Side-chain substitutions in a minibinder against a cupin domain-containing protein

The surface that the binder covered on its target, a cupin domain-containing protein, consisted mainly of β-strands, bordered by loops and part of a helix. It mixed nonpolar side chains with polar and charged ones.

Target sequence: MSDATGVHATLADFDETGLALDEAIWREAEWGEMRVGYETYLQDFDDAPLLKGLPNDRCQCPHWGYLLSGRMTVLYADHEEVVEAGEIYYMAPDHTIEIDAGTVLIEFSPKDEFRKTAEVGERNLAELEDKQRETER

Starting binder, 91 residues: NNFENRVTVENHAMIIVDVANAIKKTFAKQKAIGSDIDFDDEKDLLEELLDQYEEIVSAGKYDEETVKRITDLADKFLALYKTVYDKVKAQ

Predicted structure:
């Protein structure tokens, strides 16, 4: 399809990702060169376990977004920043996040950099699920 | 502020729908694997909370009273899901 036109949307226009998490619903679309996310967090969420294997075990994809509800803590190597509901944020590379249950956000990320993080996260989630099955025995 | 209120109401409605669906998916998954976990109280509460949600949405209002009602209701859905989630994790 030609990219000569714009897009506008509400939540209903976004599809859930194939990555199944109990803690979060990630809805996304690709608009031009950006991944656009519309995300709801149903439990407290910590992405650090999913980021193992990335440089510094942190996400290298920059994000731009808006926190519609809730609270998010962005952790860098030597400091952290708290984003509250109603704030626009820029999340620099080399971060992890902790997000409170009840958080809703929209987020824009370069699609190719986002995909690198997403592939590692998907792999780590599968490994964590396999380990949980082994310990249940 | 009507715009600010509408955004708040719609955000909390989105949370409620997502949480309710997560709870229902959990019930269905546990049933499918033959789990013995008892969710009778949680199912009753979910039905009650969904009735309250439908009442709010059907009124179609964005006044401050509605903002408070849906915000409080979203908190109850989140608490219910934490109860359901914790029961599953305790297995």
């Amino acid at each position: 399809m030609s990219d000569a036109t714009g897009v506008h949307a509400t939540l209903a226009d976004f599809d859930e990702t194939g990555l199944a998490l109990d803690e979060a619903i990630w809805r996304e679309a690709e608009w031009g060169e950006m991944r656009v996310g519309y995300e709801t967090y149903l439990q407290d969420f910590d992405d650090a376990p999913l980021l193992k294997g990335l440089p510094n075990d942190r996400c290298q994809c920059p994000h731009w977004g808006y926190l519609l509800s809730g609270r998010m803590t962005v952790l860098y190597a030597d400091h952290e920043e708290v984003v509250e509901a109603g704030e626009i944020y820029y999340m620099a590379p080399d971060h992890t996040i902790e997000i409170d249950a009840g958080t809703v956000l929209i987020e824009f990320s370069p699609k190719d950099e986002f995909r690198k993080t997403a592939e590692v996260g998907e792999r780590n989630l599968a490994e964590l699920e396999d380990k949980q099955r082994e310990t249940e025995r | 502020n009507n715009f600010e209120n509408r955004v708040t109401v719609e955000n909390h409605a989105m949370i409620i729908v997502d949480v309710a669906n997560a709870i229902k998916k959990t019930f269905a998954k546990q049933k499918a694997i033959g789990s013995d976990i008892d969710f009778d109280d949680e199912k009753d509460l979910l039905e009650e909370l969904l009735d309250q949600y439908e009442e709010i949405v059907s009124a179609g209002k964005y006044d401050e009273e509605t903002v408070k009602r849906i915000t409080d209701l979203a908190d109850k859905f989140l608490a219910l899901y934490k109860t359901v989630y914790d029961k599953v994790k305790a297995q």

All structures and effects described here came from computed predictions, not from measurement.

Helix 1 of the binder laid Asn11, Met14, Ile15, Asp18 and Val19 against the strands and their margins. Helix 3 brought Leu78, Tyr81 and Tyr85 to the target loops bearing Asp22, Leu42, Gln43 and Gly102. Each mutant was built from and compared with the working design, the best sequence up to that point.

1. The first mutant combined M14F and D18V. Met14 had rested on target Leu11, Tyr38 and Val104, while Asp18 touched target Ile25, hydrogen-bonded to Thr40 and formed a salt bridge with Arg27. The pair was expected to weaken the complex greatly and was dropped. No reliable binding pose emerged, so the effect of a rigid ring could not be separated from that of a branched, uncharged side chain.

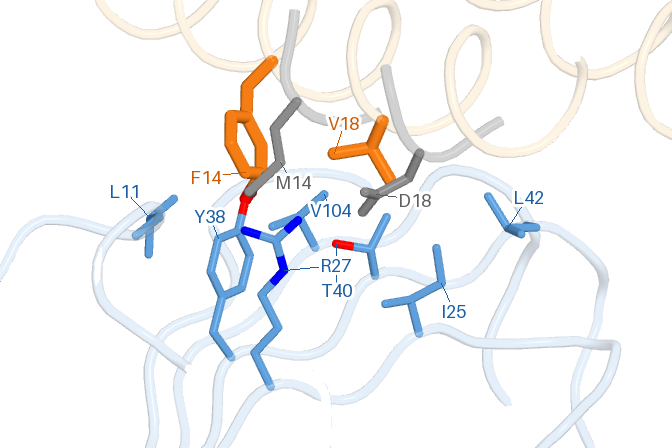
M14F and D18V, with old side chains in gray, new ones in orange and target residues, including Leu11, Arg27, Tyr38 and Thr40, in blue. Only one of the repeated predictions is pictured each time, with dashes for its possible hydrogen bonds; only those that persist from model to model count as bonds in the text.

2. N11Q and Y85E altered both helices. Asn11 had hydrogen-bonded to the backbone of target Leu68, and Tyr85 had lain against target Asp22 and Gln43. Predicted affinity was far lower than that of the working design. Gln11 only grazed Leu68, and Glu85 kept the Gln43 contact but brought a negative charge close to Asp22. Repulsion and the looser fit at Leu68 may both have contributed.

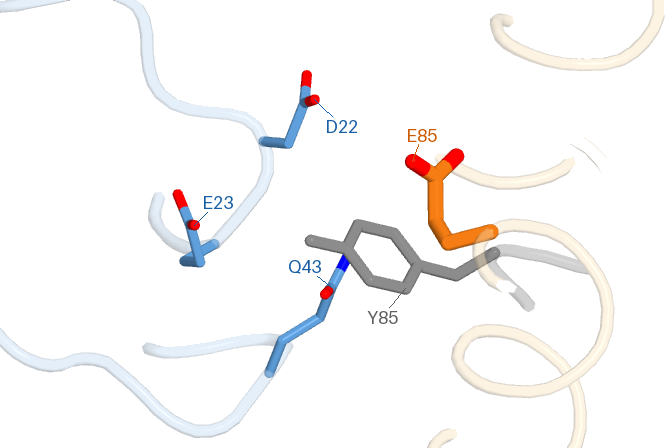
Y85E beside target Asp22, Glu23 and Gln43.

3. D18I alone replaced the aspartate that met target Ile25, Arg27 and Thr40. The modelled association seemed to deteriorate sharply. Ile18 touched only Thr40. Binder Ala22 gained contact with target Leu42, but Asn11 no longer packed against target Leu68, nor Ile15 against Gly102. A bulky, branched hydrocarbon probably suited this partly polar site badly and disturbed the seating of helix 1.

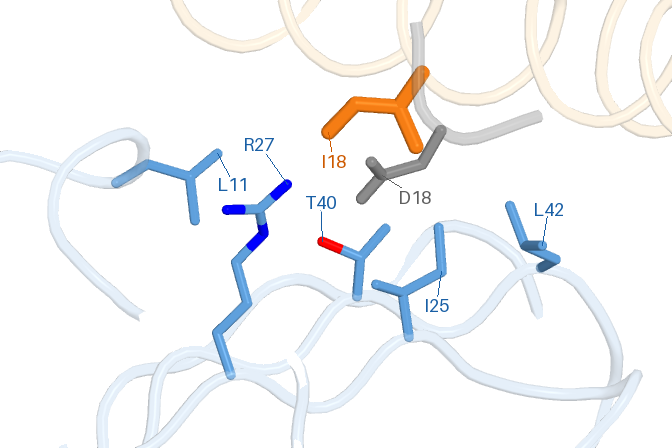
D18I with target Ile25, Arg27, Thr40 and Leu42.

4. Y81K replaced a tyrosine that leaned on target Leu42 and Gln43 and hydrogen-bonded to the backbone of Asp22. Against the working design, this mutant ranked lower for predicted binding. Lys81 kept those contacts and added a hydrogen bond to Gln43, so the contacts did not explain the decline. Possibly a flat ring covered the loops better than a flexible, charged chain.

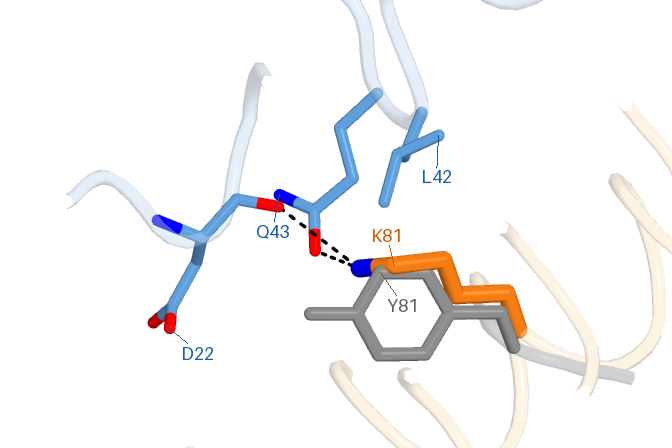
Y81K among target Asp22, Leu42 and Gln43.

5. D18K reversed the charge of the binder residue paired with target Arg27. The mutant was computed to be a much weaker binder than the working design, and it could not be placed on the target with confidence. A long, positive side chain facing an arginine would probably be both crowded and repelled.

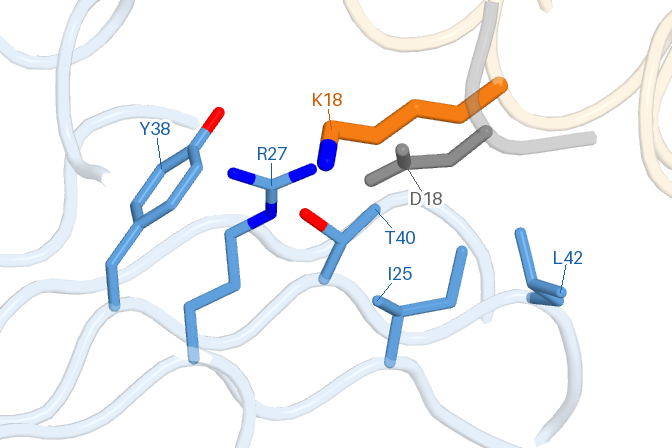
D18K near target Ile25, Arg27 and Thr40.

6. D18Y and L78F introduced aromatic rings in place of the aspartate at target Arg27 and Thr40 and the leucine touching target Leu42 and Gly102. With both in place, the binder was predicted to bind far worse. Its pose was uncertain. Either ring might have been too large for its site, but neither could be blamed individually.

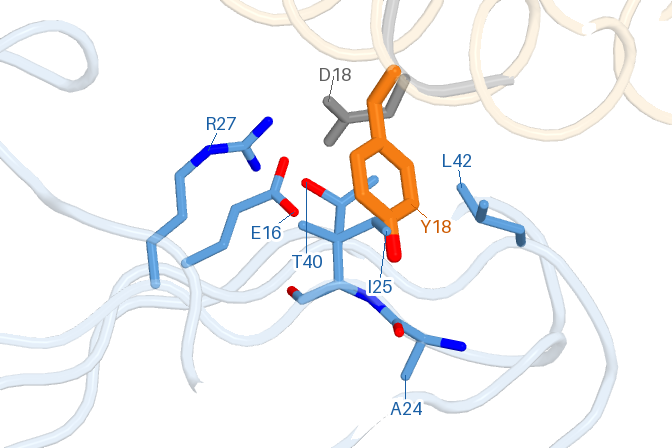
D18Y, laid onto the earlier design's pose, with target Ile25, Arg27, Thr40 and Leu42.

7. Y85Q put a neutral amide where the tyrosine had contacted target Asp22 and Gln43. The substitution was expected to strengthen the complex, and this mutant became the working design. Gln85 scarcely reached either residue, so no added contact accounted for the gain. A smaller, flexible polar group may have been easier to accommodate beside these loops, without the negative charge that glutamate had brought.

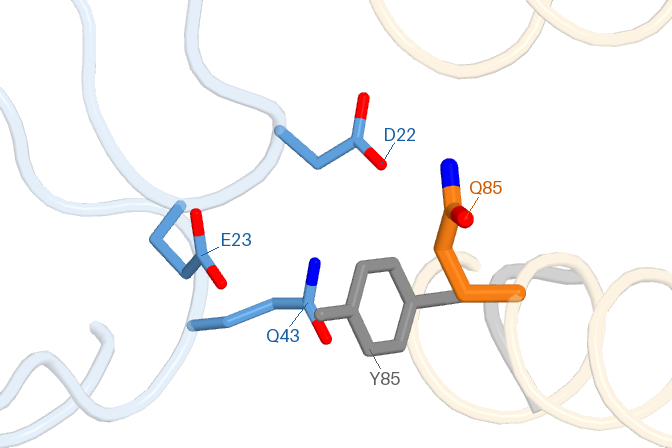
Y85Q next to target Asp22, Glu23 and Gln43.

8. M14N and D18A shortened two side chains in the design now carrying Gln85. Met14 had touched target Leu11, Tyr38 and Val104, and Asp18 had engaged target Ile25, Arg27 and Thr40. Computed affinity was similar, and the working design was retained. Asn14 kept only Leu11, Ala18 brushed target Ile25 and Leu42, and binder Asn11 gained a hydrogen bond to target Ser69. The salt bridge was thus dispensable in this combination. Alanine may have fitted where larger replacements could not, or the new hydrogen bond may have offset the losses.

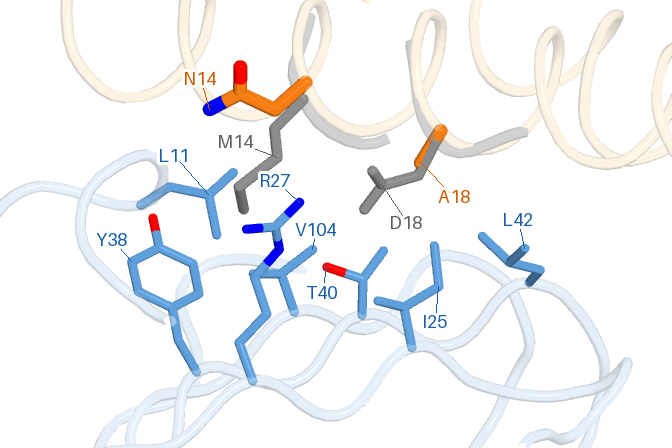
M14N and D18A with target Leu11, Ile25, Arg27, Tyr38 and Thr40.

9. H12N and V19M changed a histidine in marginal contact with target Ser69 and a valine resting on target Leu42. In the prediction, association deteriorated markedly. Asn12 made no consistent contact, and Met19 still met Leu42, leaving the size of the loss unexplained. Methionine may have been too long for the space, although an effect of Asn12 could not be excluded.

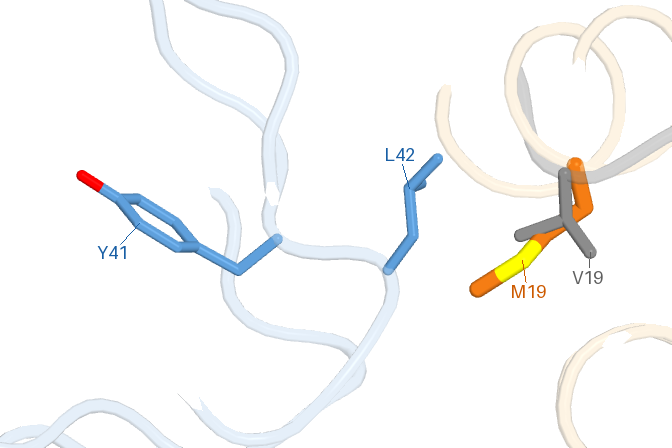
V19M beside target Tyr41 and Leu42.

10. H12L and D18T replaced the same histidine near target Ser69 and the aspartate bonded to target Arg27 and Thr40. The mutant ranked far below the working design for predicted binding. Leu12 remained peripheral, while Thr18 touched Thr40 without either polar bond. Threonine, like valine and isoleucine, branches at its β-carbon, and that shape may have been awkward at position 18, though this pair did not isolate it.

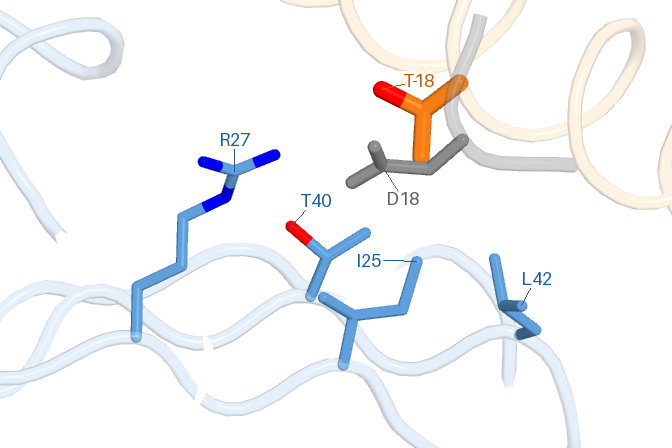
D18T among target Ile25, Arg27, Thr40 and Leu42.

11. V19F enlarged the side chain against target Leu42, and Q85S shortened the one that skimmed target Asp22 and Gln43. This mutant was modelled as much the weaker binder. Phe19 reached target Leu42 and Gly102, while binder Leu78 lost both. Tyr81 exchanged its hydrogen bond to the Asp22 backbone for one to Gln43, and Ser85 had no lasting contact. The ring appeared to displace helix 3, although the serine may have shared responsibility.

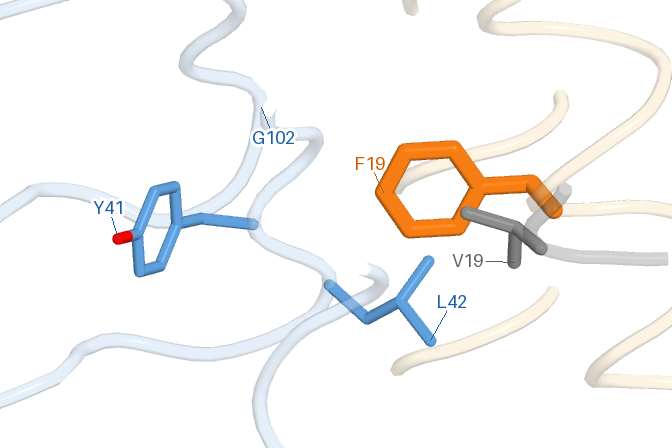
V19F with target Tyr41, Leu42 and Gly102.

12. L78S placed a small hydroxyl side chain where leucine had covered target Leu42 and Gly102. With this substitution, the binder was predicted to bind much worse. Ser78 hardly touched Leu42, and a new hydrogen bond from binder Gln85 to target Asp22 did not make up the difference. Nonpolar packing at position 78 was therefore probably an important support for helix 3.

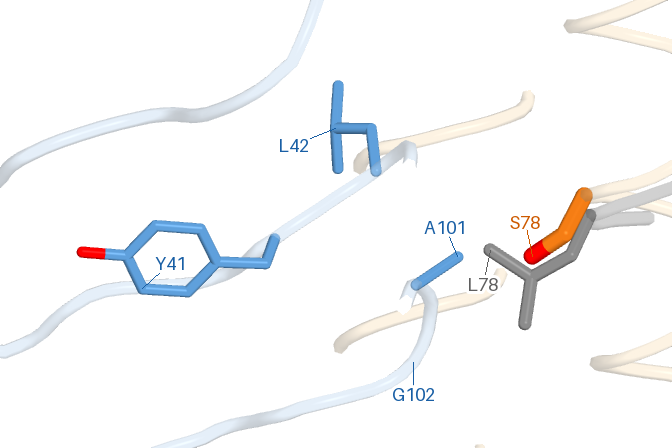
L78S near target Tyr41, Leu42, Ala101 and Gly102.

13. N11T and I15L changed successive turns of helix 1. In the working design, Asn11 lay against target Leu68, and Ile15 against target Gly102 and Val104. The pair was expected to strengthen the complex, and both substitutions were carried forward with Gln85. Thr11 contacted Val104 as well as Leu68, while Leu15 kept the partners of isoleucine. The threonine methyl group may have suited this nonpolar patch, and leucine generally favors a helix more than isoleucine does, but the credit could not be divided.

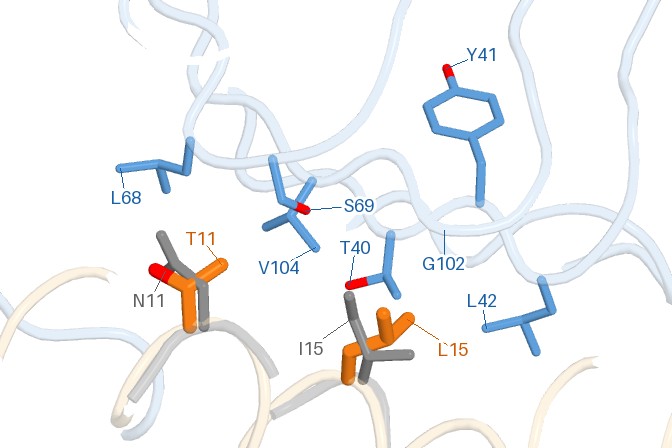
N11T and I15L with target Leu68, Ser69, Gly102 and Val104.

14. L15A trimmed the leucine on target Gly102 and Val104, and Y81R replaced the tyrosine set against target Asp22, Leu42 and Gln43. Predicted affinity fell far below that of the new working design, and no dependable pose was obtained. Alanine probably left a gap over the strand, while arginine may have shared the drawbacks of lysine at position 81.

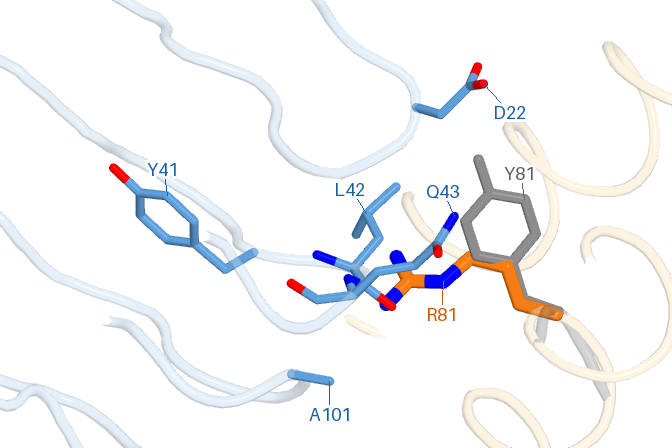
Y81R, laid onto the earlier design's pose, with target Asp22, Leu42 and Gln43.

15. T11L and M14I replaced the threonine on target Leu68 and Val104 and the methionine on target Leu11 and Tyr38. The computed association seemed to worsen severely. The binder's new Leu11 touched only Leu68, Ile14 touched only the target's Leu11, and binder Leu15 lost Val104. Both new side chains were hydrophobic, yet the helix reached less of the target, suggesting that shape mattered more here than hydrophobicity alone.

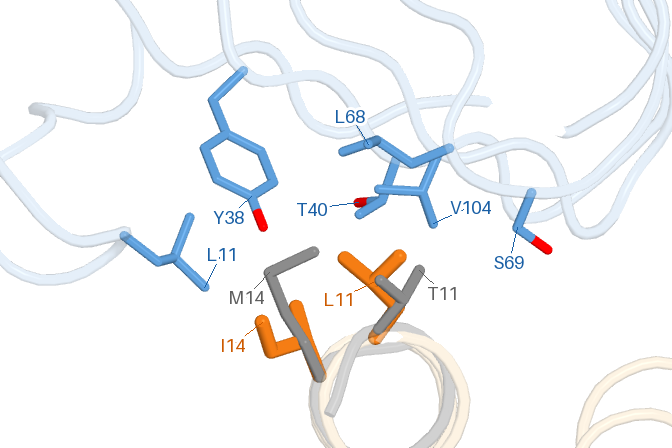
T11L and M14I beside target Leu11, Tyr38, Leu68 and Val104.

16. T11M alone lengthened the side chain that met target Leu68 and Val104. Compared with the working design, it ranked far lower for modelled binding. Met11 kept both partners and added target Ser69, but binder Asp18 lost its packing and hydrogen bond with target Thr40. The longer chain may have shifted helix 1, gaining a local contact at the expense of the fit two turns away.

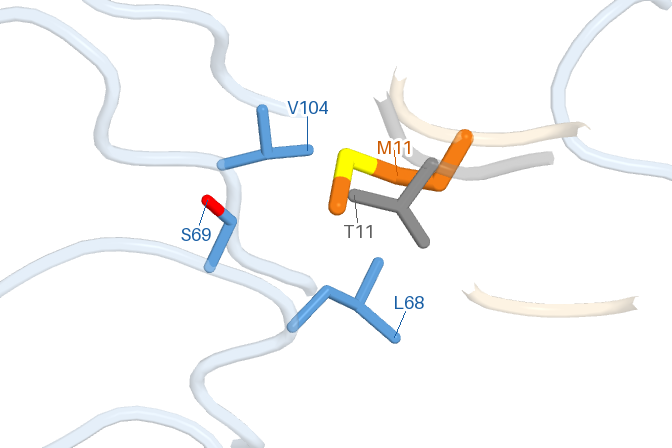
T11M among target Leu68, Ser69 and Val104.

17. M14Y and L15V exchanged the methionine on target Leu11 and Tyr38 for a ring and shortened the leucine on target Gly102 and Val104. The mutant was predicted to be the weaker binder. Tyr14 retained only Leu11, Val15 made just glancing contact with target Thr40, Gly102 and Val104, and binder Tyr81 stopped packing against target Asp22. Valine was perhaps too short, and tyrosine too rigid to follow the path of methionine.

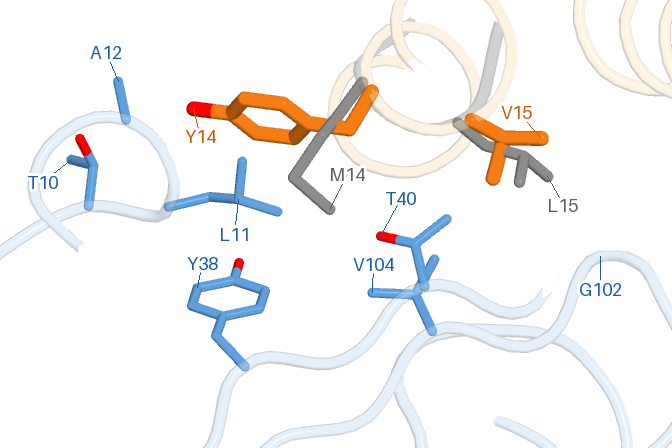
M14Y and L15V with target Leu11, Tyr38, Gly102 and Val104.

The best design overall was mutant 13, which carried N11T, I15L and Y85Q. It ranked far above the starting binder for predicted binding, and its interface was modelled with confidence.

Final sequence: NNFENRVTVETHAMLIVDVANAIKKTFAKQKAIGSDIDFDDEKDLLEELLDQYEEIVSAGKYDEETVKRITDLADKFLALYKTVQDKVKAQ

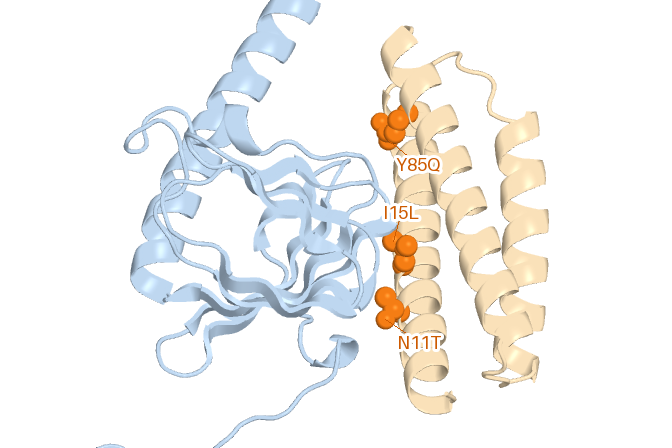
The whole final complex, with the target in pale blue, the binder in pale orange and the side chains changed by N11T, I15L and Y85Q as orange spheres.

On helix 1, the predictions favored closely fitted side chains: a compact Thr11 on target Leu68 and Val104, a flexible Met14 on target Leu11 and Tyr38, and an aliphatic Leu15 over target Gly102 and Val104. Asp18 complemented target Arg27 and Thr40. Alanine was tolerated there alongside M14N, but every mutant with a β-branched, aromatic or positive residue at 18 fared much worse. So did those with longer side chains at 11 or larger ones at 19, although most of these carried a second substitution.

On helix 3, the predictions favored a nonpolar Leu78 against target Leu42 and Gly102, an aromatic Tyr81 that covered target Leu42 and Gln43 while bonding to the Asp22 backbone, and a neutral, polar Gln85. They argued against a small polar residue at 78, a positive chain at 81 and, less certainly, an acid at 85. Across both helices, an added contact was of little predicted value when existing packing was lost with it.